Nanobody design against an Activator of Hsp90 ATPase-like protein

Target, an Activator of Hsp90 ATPase-like protein from Bacteroidota: MKKLEFKINIAANPQKVWDTMLNLETYQEWVGVSWPGSTYKGEWKQGQELRFVSTEGGGTLAKVEELQPQAYIFAKHIAVINNDGTEDRSSEIAQGWIGTTEAYTFTESNGGTELKVELHTSPEWESMFNEGWPDALAKLKEICERP

Starting nanobody, numbered sequentially along the chain: EVQLVESGGGLVQPGGSLRLSCAASGRHSFFLAMAWYRQAPGKGRELVAGIEITGTADYADSVKGRFTISRDNAKNTLYLQMNSLRPEDTAVYYCVATNRFLSLEELGRPDLFGYWGQGTLVTVSS

Here is the predicted structure of the unmutated complex.
Amino acid sequence: MKKLEFKINIAANPQKVWDTMLNLETYQEWVGVSWPGSTYKGEWKQGQELRFVSTEGGGTLAKVEELQPQAYIFAKHIAVINNDGTEDRSSEIAQGWIGTTEAYTFTESNGGTELKVELHTSPEWESMFNEGWPDALAKLKEICERP
Amino acid sequence: EVQLVESGGGLVQPGGSLRLSCAASGRHSFFLAMAWYRQAPGKGRELVAGIEITGTADYADSVKGRFTISRDNAKNTLYLQMNSLRPEDTAVYYCVATNRFLSLEELGRPDLFGYWGQGTLVTVSS
Repeated sequence: MKKLEFKINIAANPQKVWDTMLNLETYQEWVGVSWPGSTYKGEWKQGQELRFVSTEGGGTLAKVEELQPQAYIFAKHIAVINNDGTEDRSSEIAQGWIGTTEAYTFTESNGGTELKVELHTSPEWESMFNEGWPDALAKLKEICERP
Repeated sequence: EVQLVESGGGLVQPGGSLRLSCAASGRHSFFLAMAWYRQAPGKGRELVAGIEITGTADYADSVKGRFTISRDNAKNTLYLQMNSLRPEDTAVYYCVATNRFLSLEELGRPDLFGYWGQGTLVTVSS
């Protein structure tokens, strides 16, 4: 497993950043700059499962292991979702994905928010995350800072 | 915009070899699966070989043991080494890619690949 970390400072309070990050319409906007067609199904509640899917099909299933509103989210990937909607836990690609994690930390700083994204992931995903996360976070910042 | 550009096609004698390359360029041109498809005159598109981001590959029965697919994730490049070429291998070869999670069986479904190159012609003839 490799640890990846991305940080961004956003001139908005943690509540605004949290709401913008998780609201489905704005989620699709900021994630979509790097991963077009991304959406999710489910609720952001501790212990619940979220389906992160593309409008073209396929995606991942994650469990929200910990959630502290406006402060922290920790999620663990538990399956790959095939194009036909079935869950895959046995293929080589699924085995490399299952057990990987995403953590989001929202820290209030100087009237704004420092958002930290921490990934524990397999090496084959590293280039995709390093390419995609900075652009996605820059878009999230742009949306949060709109008048 | 993402572009896939094939190279390495040409005319070759039966029994000969060719190596096809496909360069992916553009913002966010990292793919979960890539493949080579081919289309002979008057026929539909068929899978030649596919490879997942992990390096796991699958091949059409007609090319097993003769062709090798590989990818270089650092160079964002897909390859097809084609050995022991036969006249029936004559076709336009397409580099294809997707950002979807696909099973190995799904690599044979051309409608699941959102990115297609322009193709490179391989002719195997005396």

Every structure and outcome here reflects how a computational model sees the interface, and none comes from an experiment.

Trial 1. Problem: Leu32, in the binder's CDR1 loop, only grazes target Trp125 and Met128. What does L32I do? Solution: The predicted effect is positive, and this variant becomes the working design. Ile32 rests against target Trp125, as binder Phe30 now does too, and binder Phe101 gains a backbone hydrogen bond to target Asn83. Branching closer to the backbone probably fits the tryptophan better.

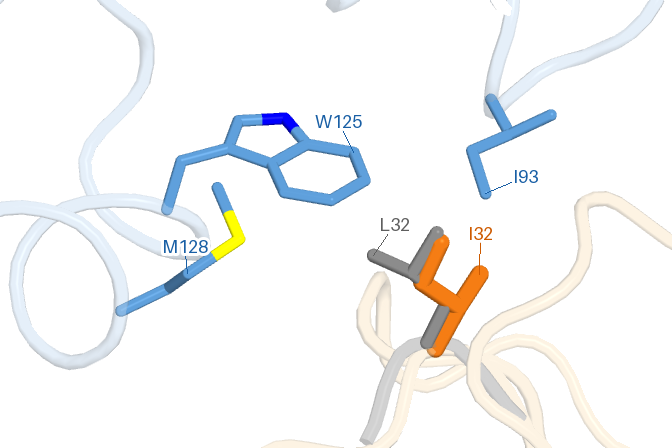
L32I near target Ile93, Trp125 and Met128, with the old side chain gray, the new one orange and target residues blue. Dashes in these pictures mark polar contacts in a single prediction; the description keeps to bonds found in a majority of the models.

Trial 2. Problem: Phe30 in CDR1 lies against target Trp125 and Met128. How does F30H fare? Solution: Predicted binding is about the same, so the working design stays. His30 contacts target Ser127 and Met128 and hydrogen-bonds to Glu131. That polar gain may be offset in CDR3, where Arg100 loses a salt bridge to target Glu56 and Phe101 its bond to target Asn83.

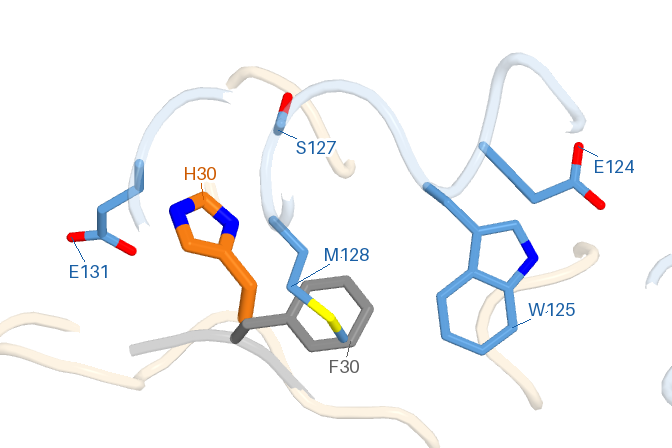
F30H beside target Trp125, Ser127, Met128 and Glu131.

Trial 3. Problem: Ile53 in CDR2 sits against target Glu124 and Trp125. What follows from I53M? Solution: The variant is predicted to bind worse and is dropped. Met53 keeps only the tryptophan contact, while binder Phe30 loses target Trp125 and binder Phe101 its bond to target Asn83, which binder Arg100 now engages. Flexible methionine may brace this patch less well than branched isoleucine.

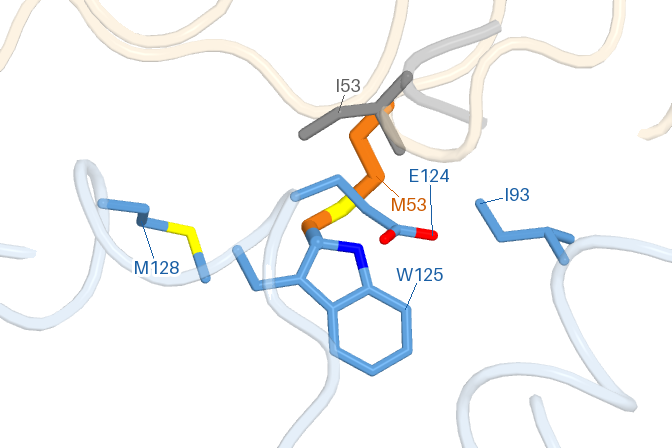
I53M with target Ile93, Glu124, Trp125 and Met128.

Trial 4. Problem: Arg27 in CDR1 forms a salt bridge with target Asp135. What happens with R27K? Solution: Expected affinity is essentially unchanged, and arginine stays. Lys27 makes the same bridge, although binder Phe101 loses its bond to target Asn83. Either positive side chain seems to serve.

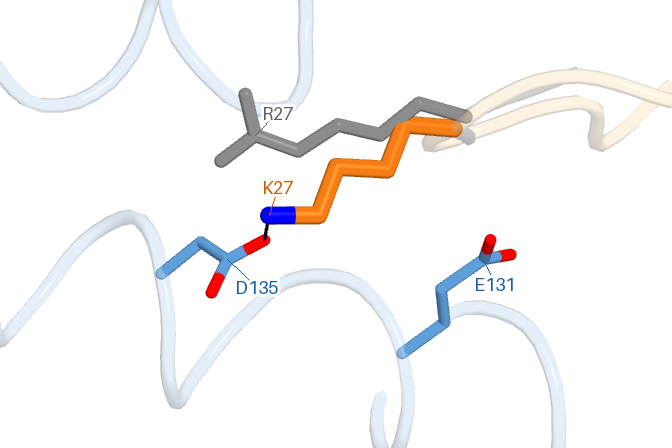
R27K next to target Glu131 and Asp135.

Trial 5. Problem: Binder Arg27 pairs with target Asp135, and binder His28 hydrogen-bonds to that aspartate while touching target Ser34 and Glu131. Glu52 in CDR2 brushes target Ile93. What does R27E+H28Y+E52L do? Solution: Predicted binding is weaker, and the mutations are discarded. No reliable binding arrangement emerges, so new contacts are unknown. Glu27 may repel the aspartate, and tyrosine may crowd the histidine's site.

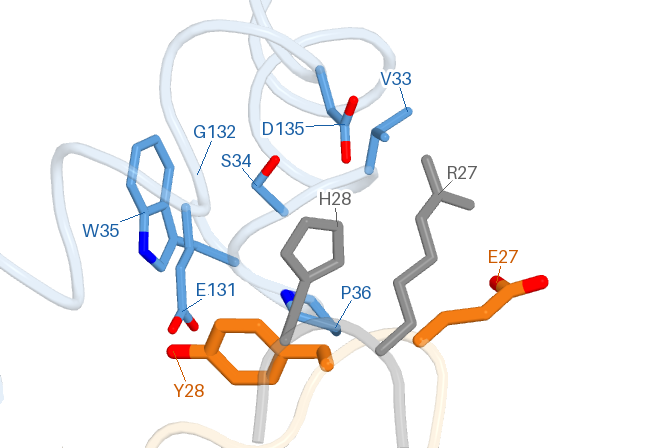
H28Y and R27E near target Ser34, Glu131 and Asp135.

Trial 6. Problem: In CDR1, His28 bonds to target Asp135 and Ser29 grazes target Glu131. Thr54 in CDR2 touches target Glu92 and Ile93, and Phe101 in CDR3 nestles among target Gly59, Thr60, Val80, Ile93 and Trp125. How does H28N+S29D+T54I+F101V fare? Solution: It is expected to reduce affinity sharply and is set aside. The binder cannot be placed with confidence. Valine may underfill the phenylalanine's site, though any of the mutations could contribute.

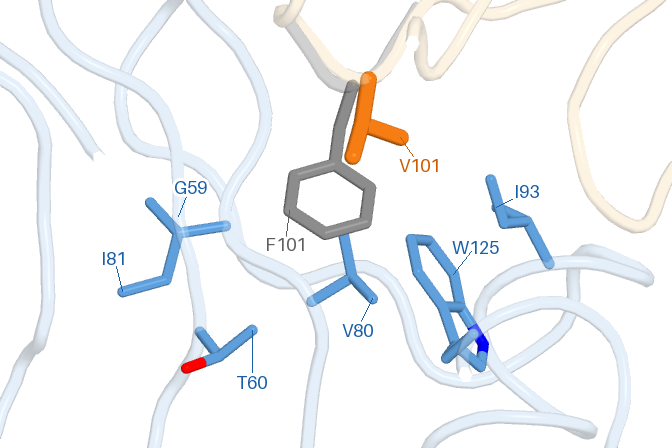
F101V, overlaid on the earlier design's pose, among target Gly59, Val80, Ile93 and Trp125.

Trial 7. Problem: Binder Ser29 skims target Glu131, binder Phe30 meets target Trp125 and Met128, and binder Thr54 meets target Glu92 and Ile93. Glu106 in CDR3 just reaches target Asn83. What comes of S29A+F30H+T54V+E106Q? Solution: Predicted binding is stronger, making this the working design. His30 again bonds to target Glu131, Val54 keeps threonine's contacts, and Ala29 and Gln106 remain peripheral. Framework Asn73 gains a hydrogen bond to the backbone of target Glu124. F30H alone is neutral, so the gain probably involves its companions, perhaps valine suiting the nonpolar target Ile93.

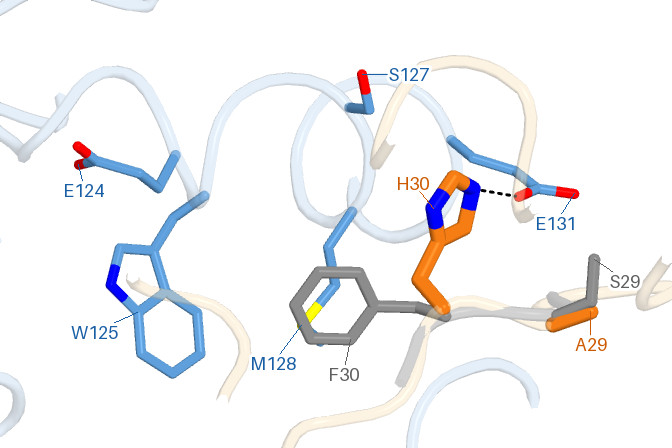
F30H and S29A with target Trp125, Ser127, Met128 and Glu131.

Trial 8. Problem: Binder Arg27 bridges to target Asp135, and binder Ala29 grazes target Glu131. Binder Ile32 leans on target Trp125, and binder Val54 on target Glu92 and Ile93. What does R27N+A29V+I32L+V54T do? Solution: The predicted effect is strongly negative, and the working design stands. There is no dependable pose to inspect, but removing the positive charge and undoing trial 1 are plausible causes.

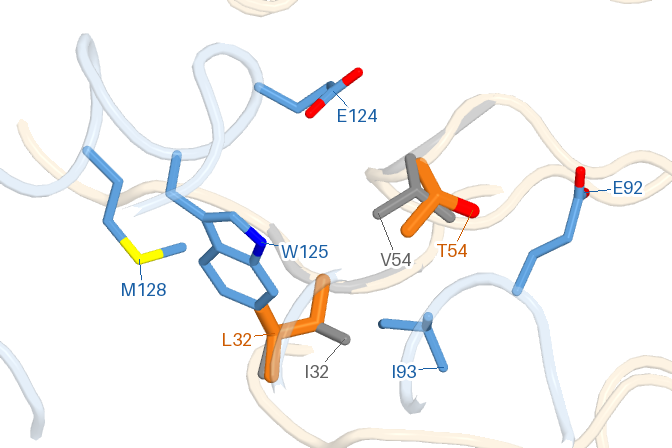
V54T and I32L, overlaid on the earlier design's pose, near target Glu92, Ile93 and Trp125.

Trial 9. Problem: Leu102 in CDR3 makes glancing contact with target Asn83. How does L102Y fare? Solution: This variant is predicted to bind much worse and is not kept. Tyr102 only brushes target Asn82, while binder Glu52 gains contact with target Ile93 and binder Phe101 with target Trp97. These contacts do not explain the drop.

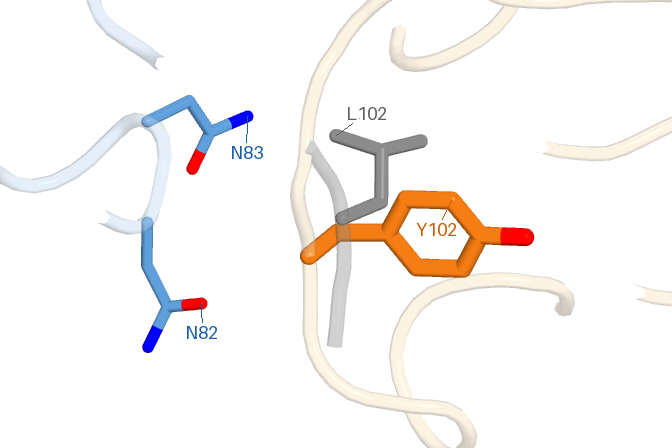
L102Y beside target Asn82 and Asn83.

Trial 10. Problem: Binder Arg27 pairs with target Asp135, and Leu112 in CDR3 lightly touches target Asn83. What follows from R27E+L112I? Solution: Predicted binding is far weaker, so neither mutation stays. Neither new residue holds a lasting contact, though binder Arg100 gains one with target Gly57. Replacing a salt bridge with like charges is the likelier cause, but L112I is not tested separately.

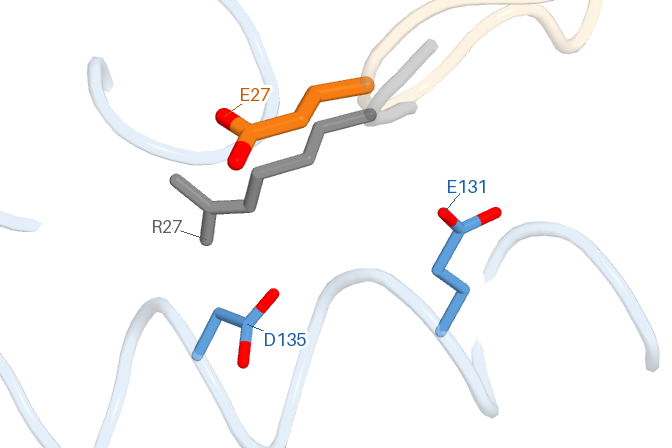
R27E with target Glu131 and Asp135.

Trial 11. Problem: Binder Arg27 offers its charge to Asp135 on a target helix. What happens with R27Y alone? Solution: The mutation is expected to reduce affinity greatly and is rejected. The model settles on no trustworthy pose. Since lysine is tolerated here, the missing positive charge is the likely reason.

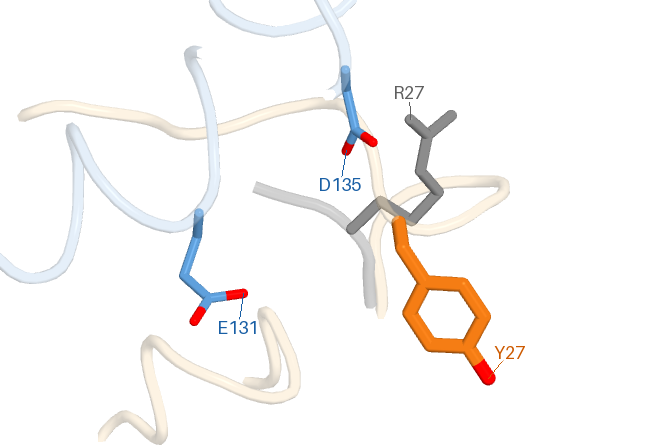
R27Y near target Glu131 and Asp135.

Trial 12. Problem: Neither Ala33 in CDR1 nor Gly55 in CDR2 consistently touches the target. What does A33V+G55K do? Solution: The pair is expected to enhance affinity and enters the working design. Lys55 forms a salt bridge with target Glu124, which also gains a hydrogen bond from binder Asn73. Binder Glu52 settles against target Ile93, while binder Val54 leaves target Glu92. The charge pair probably helps, although Val33, still out of contact, could act by shaping the binder.

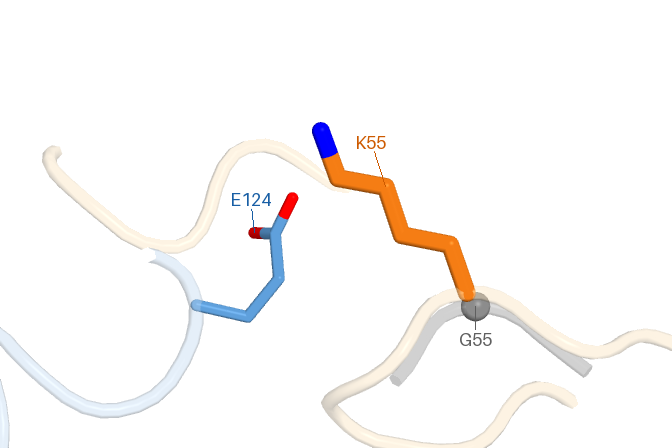
G55K beside target Glu124.

Trial 13. Problem: Binder Glu52 and Ile53 touch target Ile93 and Trp125 respectively. Binder Phe101 touches both, along with target Gly59, Thr60 and Val80. How does E52L+I53L+F101L fare? Solution: Predicted binding is much weaker, and the working design is retained. The binder's placement is uncertain. Leucine is nonpolar, so this patch may need particular shapes as well as hydrophobicity.

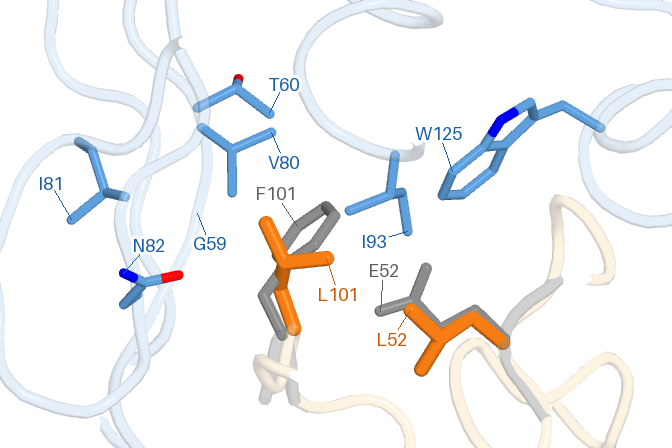
F101L and E52L, overlaid on the earlier design's pose, among target Val80, Ile93 and Trp125.

Trial 14. Problem: In CDR1, Gly26 skims target Glu131, and His28 hydrogen-bonds with target Val33, Glu131 and Asp135. Binder Ile53 and Phe101 both lie against target Trp125. What comes of G26P+H28N+I53T+F101H? Solution: The variant is predicted to bind far worse and is dropped. No convincing pose is found. More polar residues at binder positions 53 and 101 may weaken hydrophobic packing, and the other mutations may disturb CDR1.

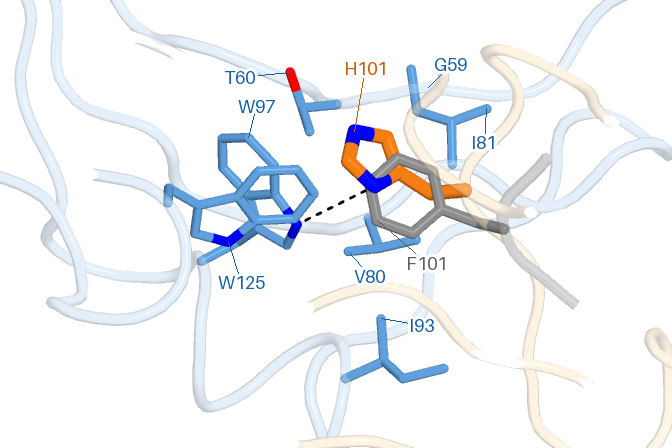
F101H among target Gly59, Val80, Ile93, Trp97 and Trp125.

Trial 15. Problem: Binder Glu52 rests on target Ile93, while Leu107 and Gly114 in CDR3 have no regular target partner. What does E52D+L107W+G114D do? Solution: The predicted effect is positive, giving a new working design. Asp52 only grazes target Ile93, Trp107 makes no lasting contact, and Asp114 sits near the like-charged target Glu56. These contacts do not explain the gain, which may be indirect: binder Ile53, Val54 and Arg100 gain contacts with target Ile93, Glu92 and Asn83 respectively, though binder Thr56 loses its bond to target Glu92.

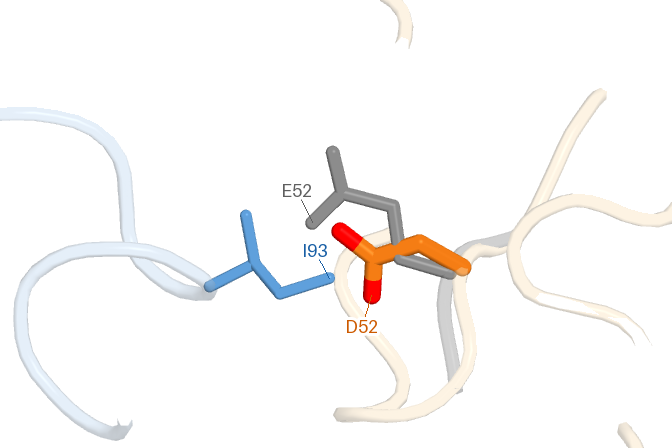
E52D next to target Ile93.

Trial 16. Problem: Binder Ile32 meets target Trp125, binder Arg100 hydrogen-bonds to target Asn83 and the Glu56 backbone, and binder Phe101 lies among target Val80, Ile93 and Trp125. How does I32L+R100Q+F101K fare? Solution: A large loss of affinity is predicted, and the mutations are discarded. The pose is unresolved. Burying lysine's charge in a nonpolar site is probably costly, and I32L also reverses an earlier gain.

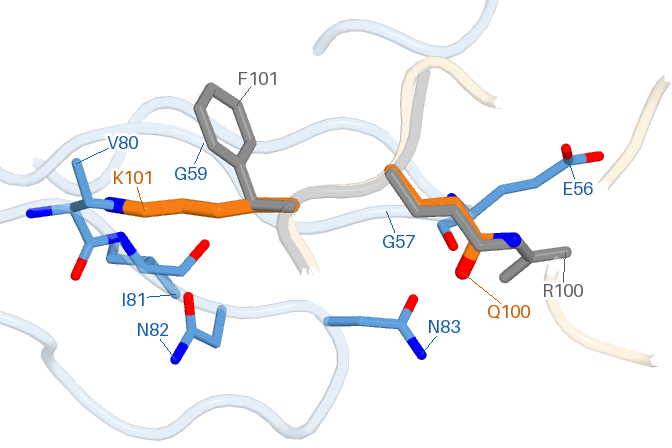
F101K and R100Q, overlaid on the earlier design's pose, near target Glu56, Gly59, Val80 and Asn83.

Trial 17. Problem: Gly108 and Asp111 in CDR3 make no persistent target contact. What follows from G108A+D111E? Solution: The predicted effect is neutral, leaving the working design as it is. Neither new residue engages the target, which may be why little changes, although binder Ile53 loses target Ile93 and binder Phe101 a backbone bond with target Gly57.

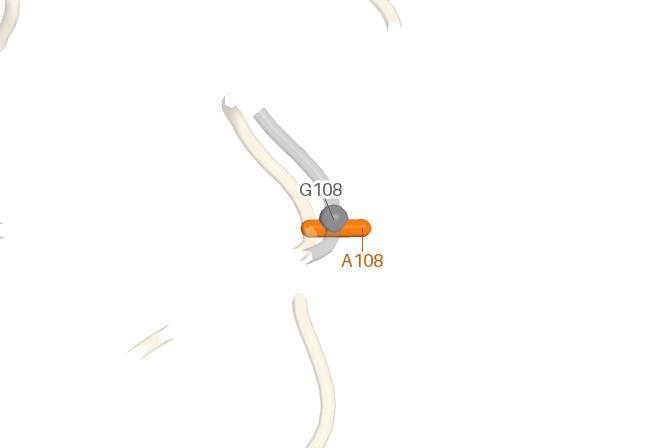
G108A, with no target residue near enough to draw.

Trial 18. Problem: Ser103, Glu105 and Asp111 in CDR3 all lack a stable target contact. What does S103T+E105D+D111E do? Solution: The variant is predicted to bind better and becomes the working design. Thr103 now lies against target Asn82, Asp105 and Glu111 stay unengaged, and binder Arg100 loses its bond to target Asn83. Threonine's extra methyl group may supply useful packing, but no variant isolates it.

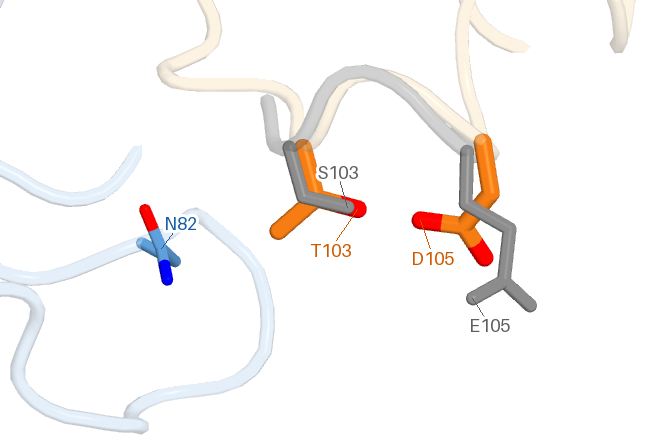
S103T and E105D with target Asn82.

The best design overall comes from trial 18 and is predicted to bind far better than the start, with a confidently modelled interface. It carries S29A+F30H+L32I+A33V+E52D+T54V+G55K+S103T+E105D+E106Q+L107W+D111E+G114D.

Final sequence: EVQLVESGGGLVQPGGSLRLSCAASGRHAHFIVMAWYRQAPGKGRELVAGIDIVKTADYADSVKGRFTISRDNAKNTLYLQMNSLRPEDTAVYYCVATNRFLTLDQWGRPELFDYWGQGTLVTVSS

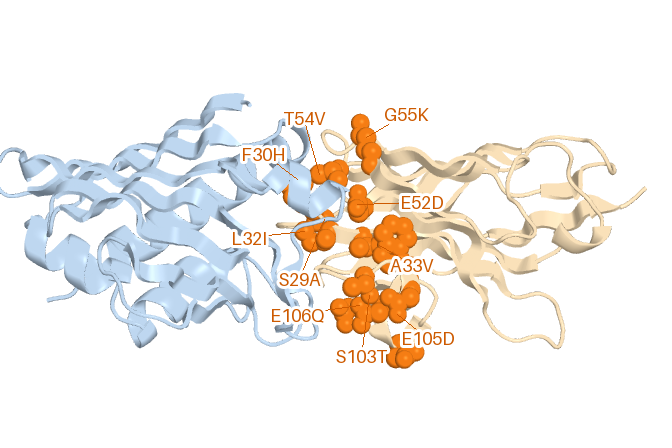
The whole final complex, with the target pale blue, the binder pale orange and side chains that differ from the start as orange spheres.

For this target, the predictions favor a closely fitted hydrophobic center. Binder Phe101 supplies an aromatic ring among target Gly58, Gly59, Val80, Ile93 and Trp125, and the branched binder residues Ile32, Ile53 and Val54 together cover target Trp125 and Ile93. Single mutations support isoleucine at positions 32 and 53. Every variant replacing Phe101 is predicted to bind far worse, though each carries other mutations too.

Around that center, the predictions favor positive or hydrogen-bonding partners for the target's acidic residues: arginine or lysine at binder position 27 and histidine at 28 for target Asp135, lysine at 55 for target Glu124, and arginine at 100 for target Glu56. Of these, only position 27 is tested alone. Binder position 30 accepts phenylalanine or histidine, and threonine at 103 may help beside target Asn82. The changes to avoid in the binder are loss of the positive charge at 27, methionine at 53, tyrosine at 102 and, probably, a smaller or more polar side chain at 101.